# Designing a nanobody against a Cohaesibacter prophage protein

The target is the Mu-like prophage FluMu N-terminal domain-containing protein from Cohaesibacter.

Target sequence: MTDKKTYPVLSAVRHNGTLYKPDDPEHDSITLTEKEANQLLKLKVIGEPAHEDTDEATGSEPSLSDEERKRVIINVLPQLKSDTDLTKAGEPKVSVIEKLVGFDVSADEVKAIWADVQAQSAALKVDPQSE

Starting nanobody, numbered sequentially along the chain: QVQLVESGGGVVQPGRSLRLSCAASGFTGFTPYQGWYRQAPGKQRELVAYILVAAGYTRYADSVKGRFTISRDNSKNTMYLQMNSLKPEDTAVYYCARSKRIYSRRVYWGQGTQVTVSS

This is the structural model for those sequences.
């Protein structure tokens, strides 16, 4: 019995003549037997299979990765108004961030991201946004 | 009362293009998740594309990547779906949708617009 599973691709890998990459939407996952997958898992070229049950319950979207969540949060920060959207400490209000992004965020992750962005803005002075 | 109205559907030959529009009215708050779904006869409704509006993040179903493009005109509160290289498999009722949460069961739906791709 040669059952196959679908694994997310973490690094570029060529398999049976096909190049798989995490940034190629047609080849960002790869279907392998467990034997084929074991070595690639050890090398961290592929990841554990995604949770197959979490995003299908209501027609919901697949979960955002931690990296995608961070990018989404960073991209909304320039929209914050200093007089209404920041805490007394001058940090983004979690409730405002959650309204803009459409998912829950923690105070700790907002604080860390804000500190990184503020440090970059102070260094550049011309553009607090990426680009 | 919130309202989403799709337009731009029709009957076209394979390989042709259509542009769908979704006009929104009556929303009193921001809806960060906006997207297009479709439902063919006898099939479950499936995602086509969505945008997280504030961040400008977009995502597409594998079956439409490279052919379809979601966009918005913020000044008109209108969302678009440009559908190029249409195939018979794209035949469906297309719905626009909005939600305050990316994983919400509370989704605002339009009435739908029919797209038929047939030779």
């Amino acid at each position: 019995m040669t059952d196959k599973k679908t694994y997310p691709v973490l690094s570029a890998v060529r398999h049976n003549g096909t190049l798989y990459k995490p940034d190629d939407p047609e080849h960002d996952s790869i279907t392998l037997t467990e034997k084929e997958a074991n070595q690639l898992l050890k090398l961290k070229v592929i990841g554990e299979p995604a949770h197959e049950d979490t995003d299908e319950a209501t027609g919901s979207e697949p979960s955002l990765s931690d990296e995608e969540r961070k990018r989404v949060i960073i991209n909304v920060l320039p929209q914050l108004k200093s007089d209404t959207d920041l805490t007394k400490a001058g940090e983004p209000k979690v409730s405002v961030i959650e309204k803009l992004v459409g998912f829950d965020v923690s105070a700790d992750e907002v604080k860390a991201i804000w500190a990184d962005v503020q440090a970059q803005s102070a260094a550049l002075k011309v553009d607090p946004q990426s680009e | 009362q919130v309202q989403l109205v799709e337009s731009g559907g029709g009957v076209v030959q394979p390989g042709r293009s259509l542009r769908l529009s979704c006009a929104a009215s009556g929303f009193t708050g921001f809806t960060p998740y906006q997207g297009w779904y479709r439902q063919a006869p006898g099939k479950q409704r499936e995602l086509v594309a969505y945008i997280l509006v504030a961040a400008g993040y977009t995502r597409y179903a594998d079956s439409v990547k490279g052919r379809f493009t979601i966009s918005r005109d913020n000044s008109k509160n209108t969302m678009y779906l440009q559908m190029n290289s249409l195939k018979p498999e794209d035949t469906a009722v297309y719905y626009c949708a909005r939600s305050k949460r990316i994983y919400s069961r509370r989704v605002y739906w339009g009435q739908g617009t029919q797209v038929t791709v047939s030779s």

All structures and effects on binding described here are a prediction model's presumably reasonable guesses, not measurements.

## Lysine in place of Tyr50

Problem: The binder's Tyr50, in CDR2, rests against target Glu61. What does lysine do here?

Solution: It is predicted to impair binding, and the starting sequence remains the working design. No reliable pose emerges to explain why, but an opposite charge near Glu61 is apparently not enough.

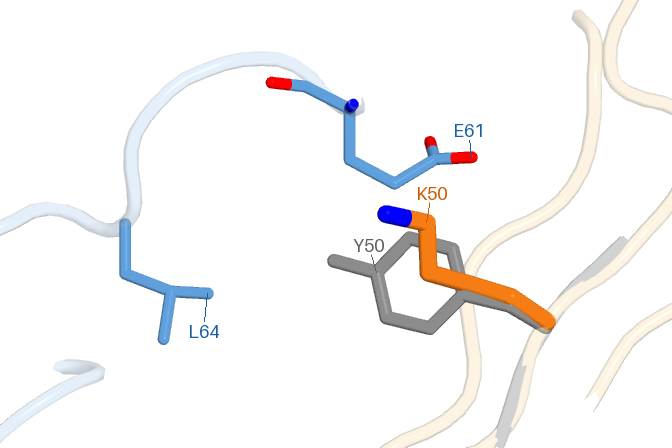
Lysine in place of Tyr50 near target Glu61 and Leu64, with the old side chain gray, the new one orange and target residues blue. Dashes in these pictures mark polar contacts in a single prediction; a bond that most other predictions lack is treated as absent in the text.

## Glutamate in place of Tyr33

Problem: In CDR1, Tyr33 lies against target Glu61 and hydrogen-bonds to it. How does glutamate compare?

Solution: The change is predicted to destabilize the complex greatly and is dropped. The variant's placement is uncertain, though repulsion between two neighboring carboxylates is a plausible cause.

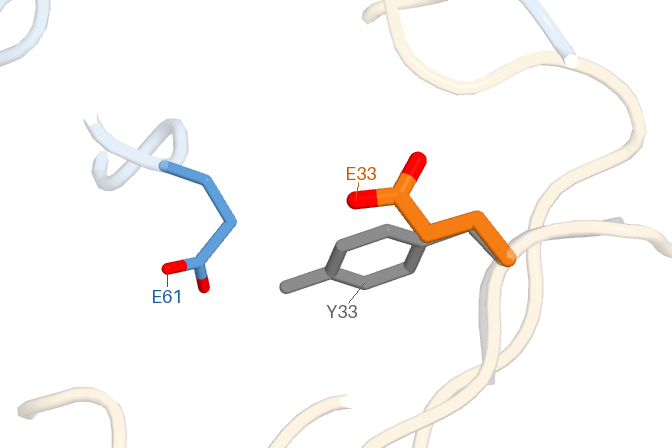
Glutamate in place of Tyr33, overlaid on the earlier pose beside target Glu61.

## Serine in place of Ala54

Problem: Ala54 in CDR2 touches target Leu100, and its backbone hydrogen-bonds to target Gln79. What follows from adding serine's hydroxyl?

Solution: Serine is predicted to be harmful, so alanine stays. Ser54 keeps both contacts and adds a hydrogen bond to the Leu100 backbone. Binder Tyr33 gains contacts with target Val101 and Gly102, while binder Pro32 loses Gly102. These contacts do not explain the result.

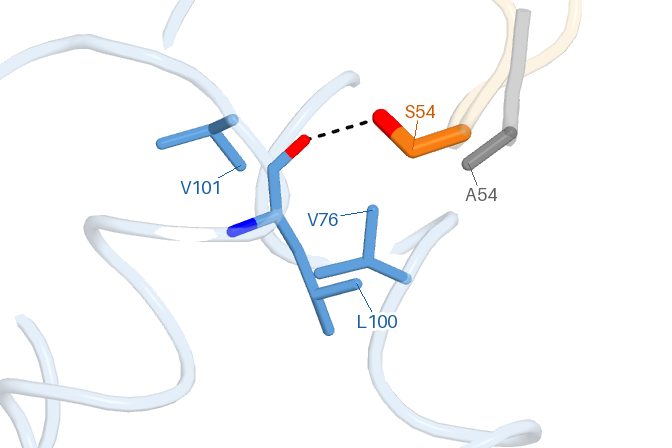
Serine in place of Ala54, near target Val76, Leu100 and Val101.

## Tyrosine in place of Pro32, methionine in place of Arg101

Problem: Pro32 in CDR1 sits against target Val101 and Gly102. Arg101 in CDR3 lies on target Phe103 and forms a salt bridge with target Asp104. What happens with tyrosine and methionine, respectively?

Solution: This step is predicted to impair binding severely and is discarded, with no dependable pose to inspect. Methionine cannot form the salt bridge, and tyrosine may crowd proline's site, so either could be responsible.

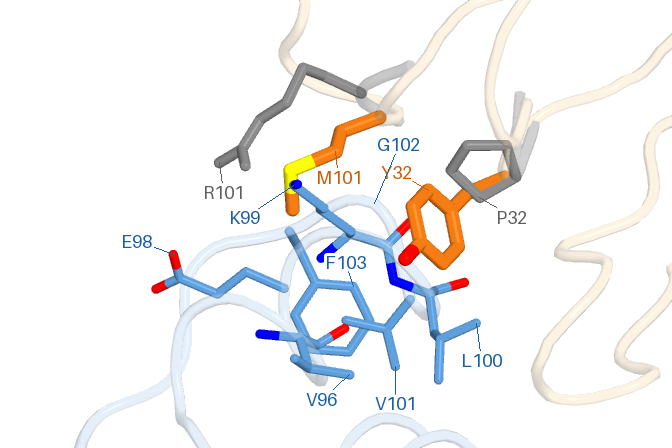
Tyrosine in place of Pro32 and methionine in place of Arg101, overlaid on the earlier pose near target Val101, Gly102 and Phe103.

## Glycine in place of Tyr50, phenylalanine in place of Ile102

Problem: Binder Tyr50 contacts target Glu61. Ile102 in CDR3 nestles against target Leu64 and Phe103 and shares a backbone hydrogen bond with target Gly102. What if the first shrinks to glycine and the second grows to phenylalanine?

Solution: The pair is predicted to destabilize the complex and is not kept. The model cannot place it reliably. The cost may come from the missing tyrosine ring, the bulkier residue at 102, or both.

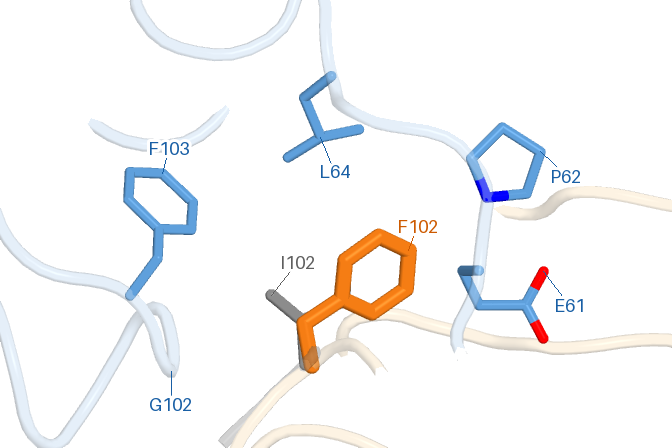
Phenylalanine in place of Ile102, overlaid on the earlier pose near target Leu64, Gly102 and Phe103.

## Leucine in place of Ile102, tryptophan in place of Tyr103

Problem: Binder Ile102 meets target Leu64, Gly102 and Phe103. Its neighbor Tyr103 touches target Ser63 and hydrogen-bonds to the Leu64 backbone. How do leucine and tryptophan fare?

Solution: Together they are predicted to be harmless but no advance, so the working design stands. Leu102 preserves isoleucine's contacts, while Trp103 lies against target Glu61 and Pro62, perhaps offsetting the lost hydrogen bond.

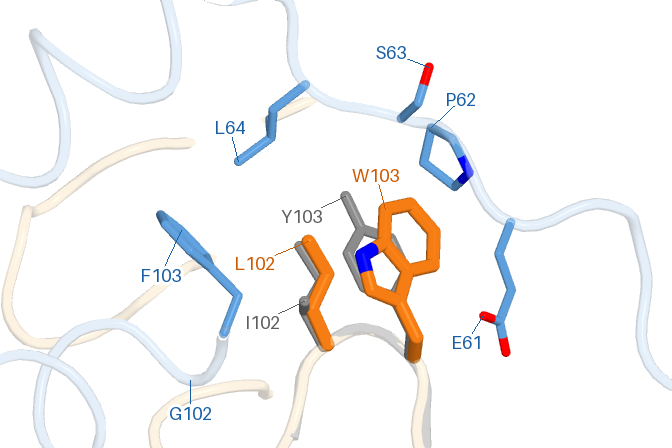
Leucine in place of Ile102 and tryptophan in place of Tyr103, with target Glu61 through Leu64, Gly102 and Phe103.

## Glycine in place of Ala54

Problem: Binder Ala54 contacts target Leu100 and bonds to target Gln79 through its backbone. What happens when glycine removes its methyl group?

Solution: Glycine is predicted to be very harmful, and alanine again stays. No trustworthy pose results, but lost nonpolar contact or a looser loop could be the cause. Since serine also falls short, the site seems to suit a small nonpolar side chain.

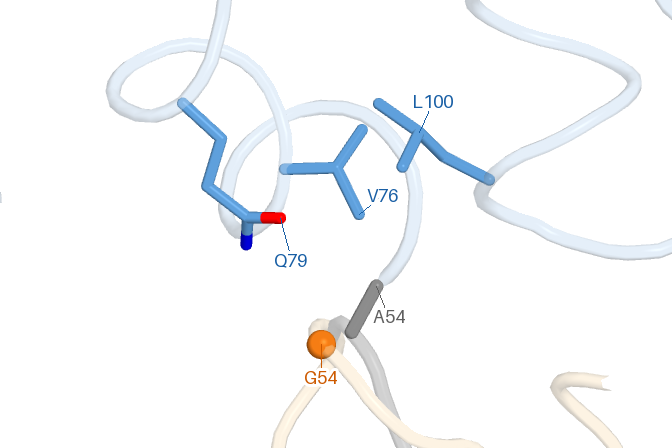
Glycine in place of Ala54, overlaid on the earlier pose near target Val76, Gln79 and Leu100.

## Valine in place of both Lys100 and Ile102

Problem: In CDR3, Lys100 only grazes target Gly102, while Ile102 bonds to that residue's backbone and contacts target Leu64 and Phe103. What do two valines do?

Solution: They are predicted to leave binding about the same and are not adopted. The binder shifts, with Val100 brushing target Asp28 and Gly102. Val102 keeps the backbone bond and Phe103, and trades Leu64 for packing against target Pro62 and Gly102, possibly an even exchange.

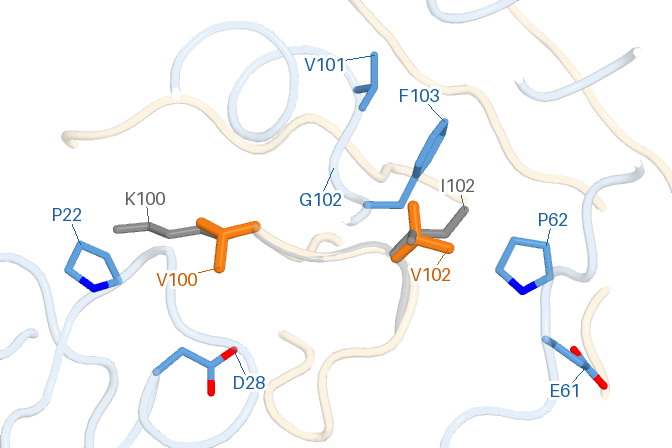
Valine in place of Lys100 and Ile102, near target Asp28, Pro62, Gly102 and Phe103.

## Phenylalanine in place of Tyr57

Problem: Tyr57 in CDR2 covers target Leu64, Glu68 and Val72, and hydrogen-bonds to Glu68. How does phenylalanine, lacking the hydroxyl, compare?

Solution: It is predicted to improve binding and enters the working design. Phe57 covers the same residues without the hydrogen bond. The ring probably matters most on this partly nonpolar patch, where a hydroxyl may not repay the cost of shedding water.

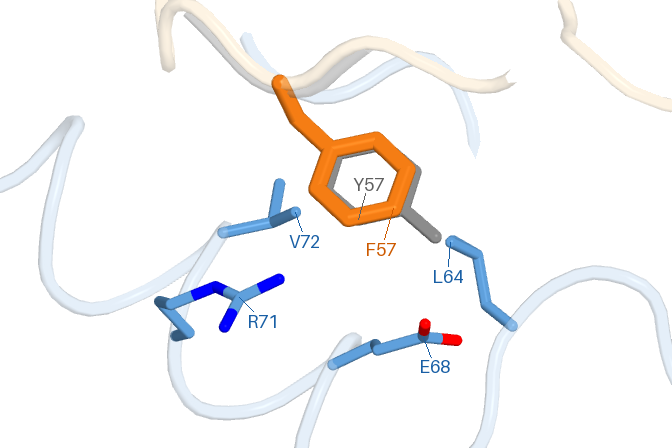
Phenylalanine in place of Tyr57, with target Leu64, Glu68, Arg71 and Val72.

## Leucine in place of Tyr50

Problem: In the updated working design, Tyr50 only skims target Leu64. What is the effect of leucine here?

Solution: A large destabilization of the complex is predicted, so tyrosine remains. Leu50 contacts target Pro62, the pose moves, and binder Ile102 loses Leu64. Tyrosine may help position the binder despite making little direct contact.

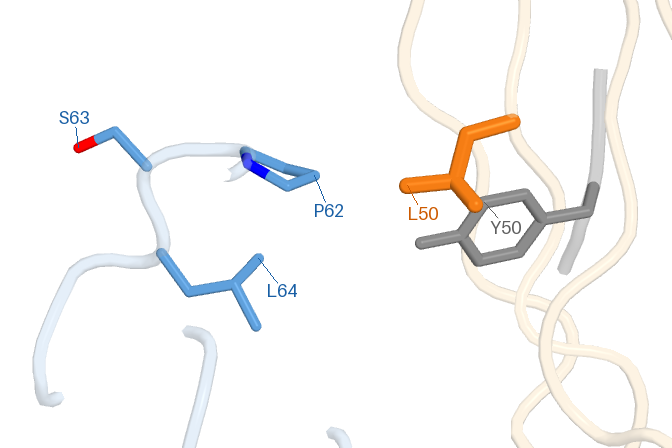
Leucine in place of Tyr50, near target Pro62, Ser63 and Leu64.

## Glutamate in place of Pro32, lysine in place of Arg106

Problem: Binder Pro32 touches target Val101 and Gly102, and Arg106 in CDR3 forms a salt bridge with target Asp28. What comes of glutamate at the first and lysine at the second?

Solution: The combination is predicted to impair binding greatly and is set aside. Its pose is unresolved. Lysine retains the positive charge, so glutamate beside nonpolar Val101 is the likelier culprit, although this step cannot separate them.

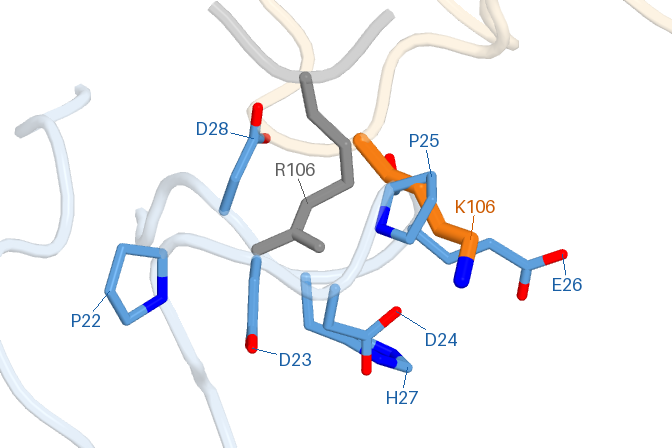
Lysine in place of Arg106, overlaid on the earlier pose beside target Pro22 through Asp28.

## Methionine in place of Ile102, asparagine in place of Arg106

Problem: Binder Ile102 contacts target Leu64, Gly102 and Phe103, while binder Arg106 pairs with target Asp28. How does the design respond to methionine and asparagine?

Solution: This pair is predicted to stabilize the complex, and both changes carry forward. Met102 keeps isoleucine's contacts, including the backbone bond. Asn106 gives up the salt bridge and lightly brushes target Thr6 and Ser29. Flexible methionine may fit the nonpolar patch better, but neither change is tested alone.

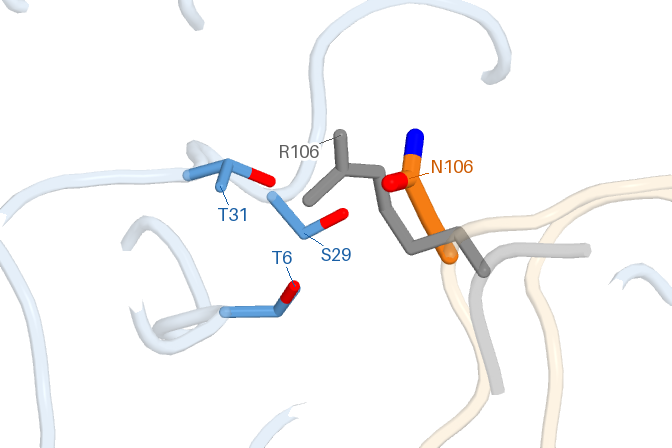
Asparagine in place of Arg106, near target Thr6, Ser29 and Thr31.

## Tyrosine in place of both Thr31 and Arg105

Problem: Thr31 in CDR1 has no lasting contact with the target, and Arg105 in CDR3 just reaches target Asp55, Glu56 and Ala57. What do two tyrosines do?

Solution: They are predicted to be helpful, and both join the working design. Tyr105 settles against Glu56 and Ala57, Tyr31 finds no steady partner, and binder Pro32 loses target Val101. A packed ring may be worth more than a loosely held charge, though an indirect contribution from Tyr31 remains possible.

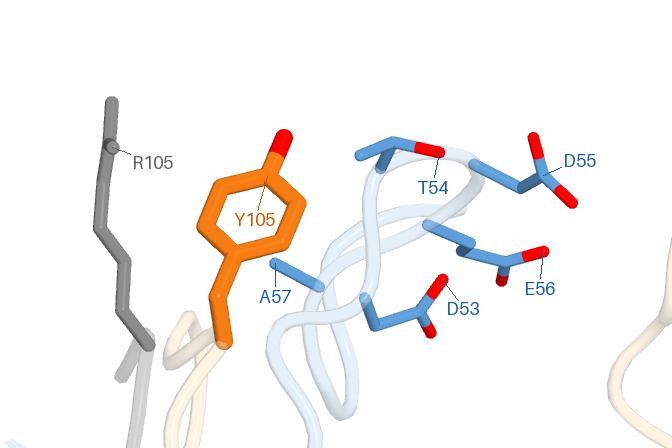
Tyrosine in place of Arg105, beside target Asp53 through Ala57.

## Leucine in place of both Tyr50 and Tyr108

Problem: Binder Tyr50 now grazes target Gly59 and Leu64, and Tyr108 in CDR3 has no consistent target contact. What happens with leucine at both?

Solution: The step is predicted to be very harmful and is dropped. In a shifted pose, Leu108 meets target Pro8 and Leu50 has no steady partner. Binder Tyr33 gains contacts with target Val101 and Gly102, but binder Arg59 loses its hydrogen bond to the backbone of target Pro62. Leucine at 50 is the likely cause, given its earlier effect alone.

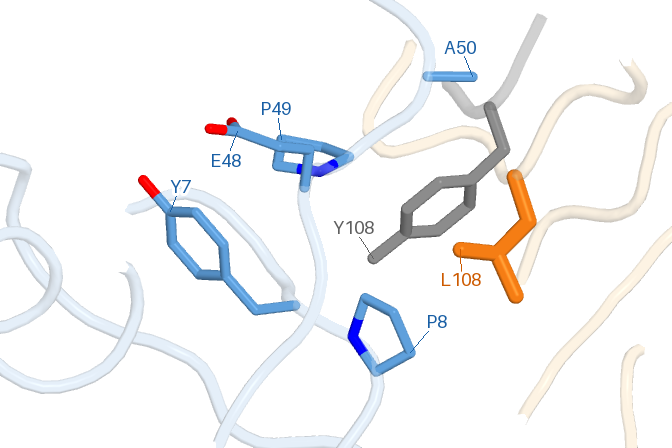
Leucine in place of Tyr108, near target Tyr7, Pro8 and Pro49.

## Isoleucine in place of Leu52, glutamate in place of Val107

Problem: Leu52 in CDR2 leans on target Val72, and Val107 in CDR3 makes glancing contact with target Thr58. How do isoleucine and glutamate compare?

Solution: They are predicted to impair binding, leaving the working design unchanged. Ile52 touches target Val72 and Val101, while Glu107 makes no lasting contact. The pose shifts and binder Arg59 loses its bond to target Pro62, a possible cause that cannot be assigned to either change.

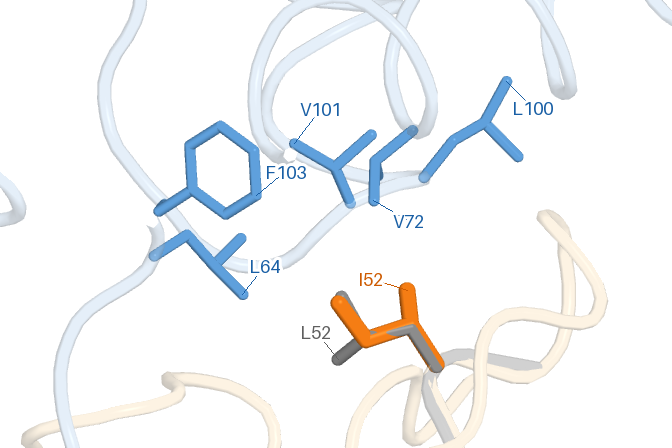
Isoleucine in place of Leu52, among target Leu64, Val72, Leu100, Val101 and Phe103.

## What this target wants from a binder

The best design carries Tyr31, Phe57, Met102, Tyr105 and Asn106. It is predicted to bind far better than the starting nanobody, with a confidently modelled interface.

Final sequence: QVQLVESGGGVVQPGRSLRLSCAASGFTGFYPYQGWYRQAPGKQRELVAYILVAAGFTRYADSVKGRFTISRDNSKNTMYLQMNSLKPEDTAVYYCARSKRMYSYNVYWGQGTQVTVSS

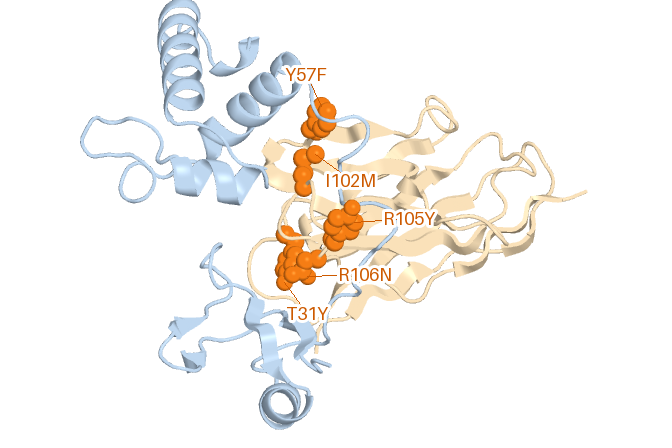
The whole final complex, with the target pale blue, the binder pale orange and the side chains that differ from the start as orange spheres.

The predictions favor nonpolar side chains over the target's Leu64, Val72, Leu100 and Phe103. The binder supplies phenylalanine at 30 and 57, leucine at 52, alanine at 54 and 55, and methionine at 102, where other nonaromatic hydrophobic residues also appear tolerated. Backbone hydrogen bonds tie binder positions 54, 55 and 102 to target Gln79, Asn75 and Gly102, respectively.

Around this core, the favored design pairs binder Arg59 with target Glu68 and binder Arg101 with target Asp104. CDR3 follows the target loop from Glu56 to Leu64, using aromatic rings at 103 and 105 and backbone hydrogen bonds to target Thr58.

The predictions disfavor replacing binder Tyr50, placing glutamate at 33, or exchanging Ala54 for serine or glycine. They also suggest keeping binder Pro32, Leu52 and Arg101, though that evidence comes only from paired changes. Overall, they favor snug packing that preserves the pose over simply adding hydrogen bonds or charges.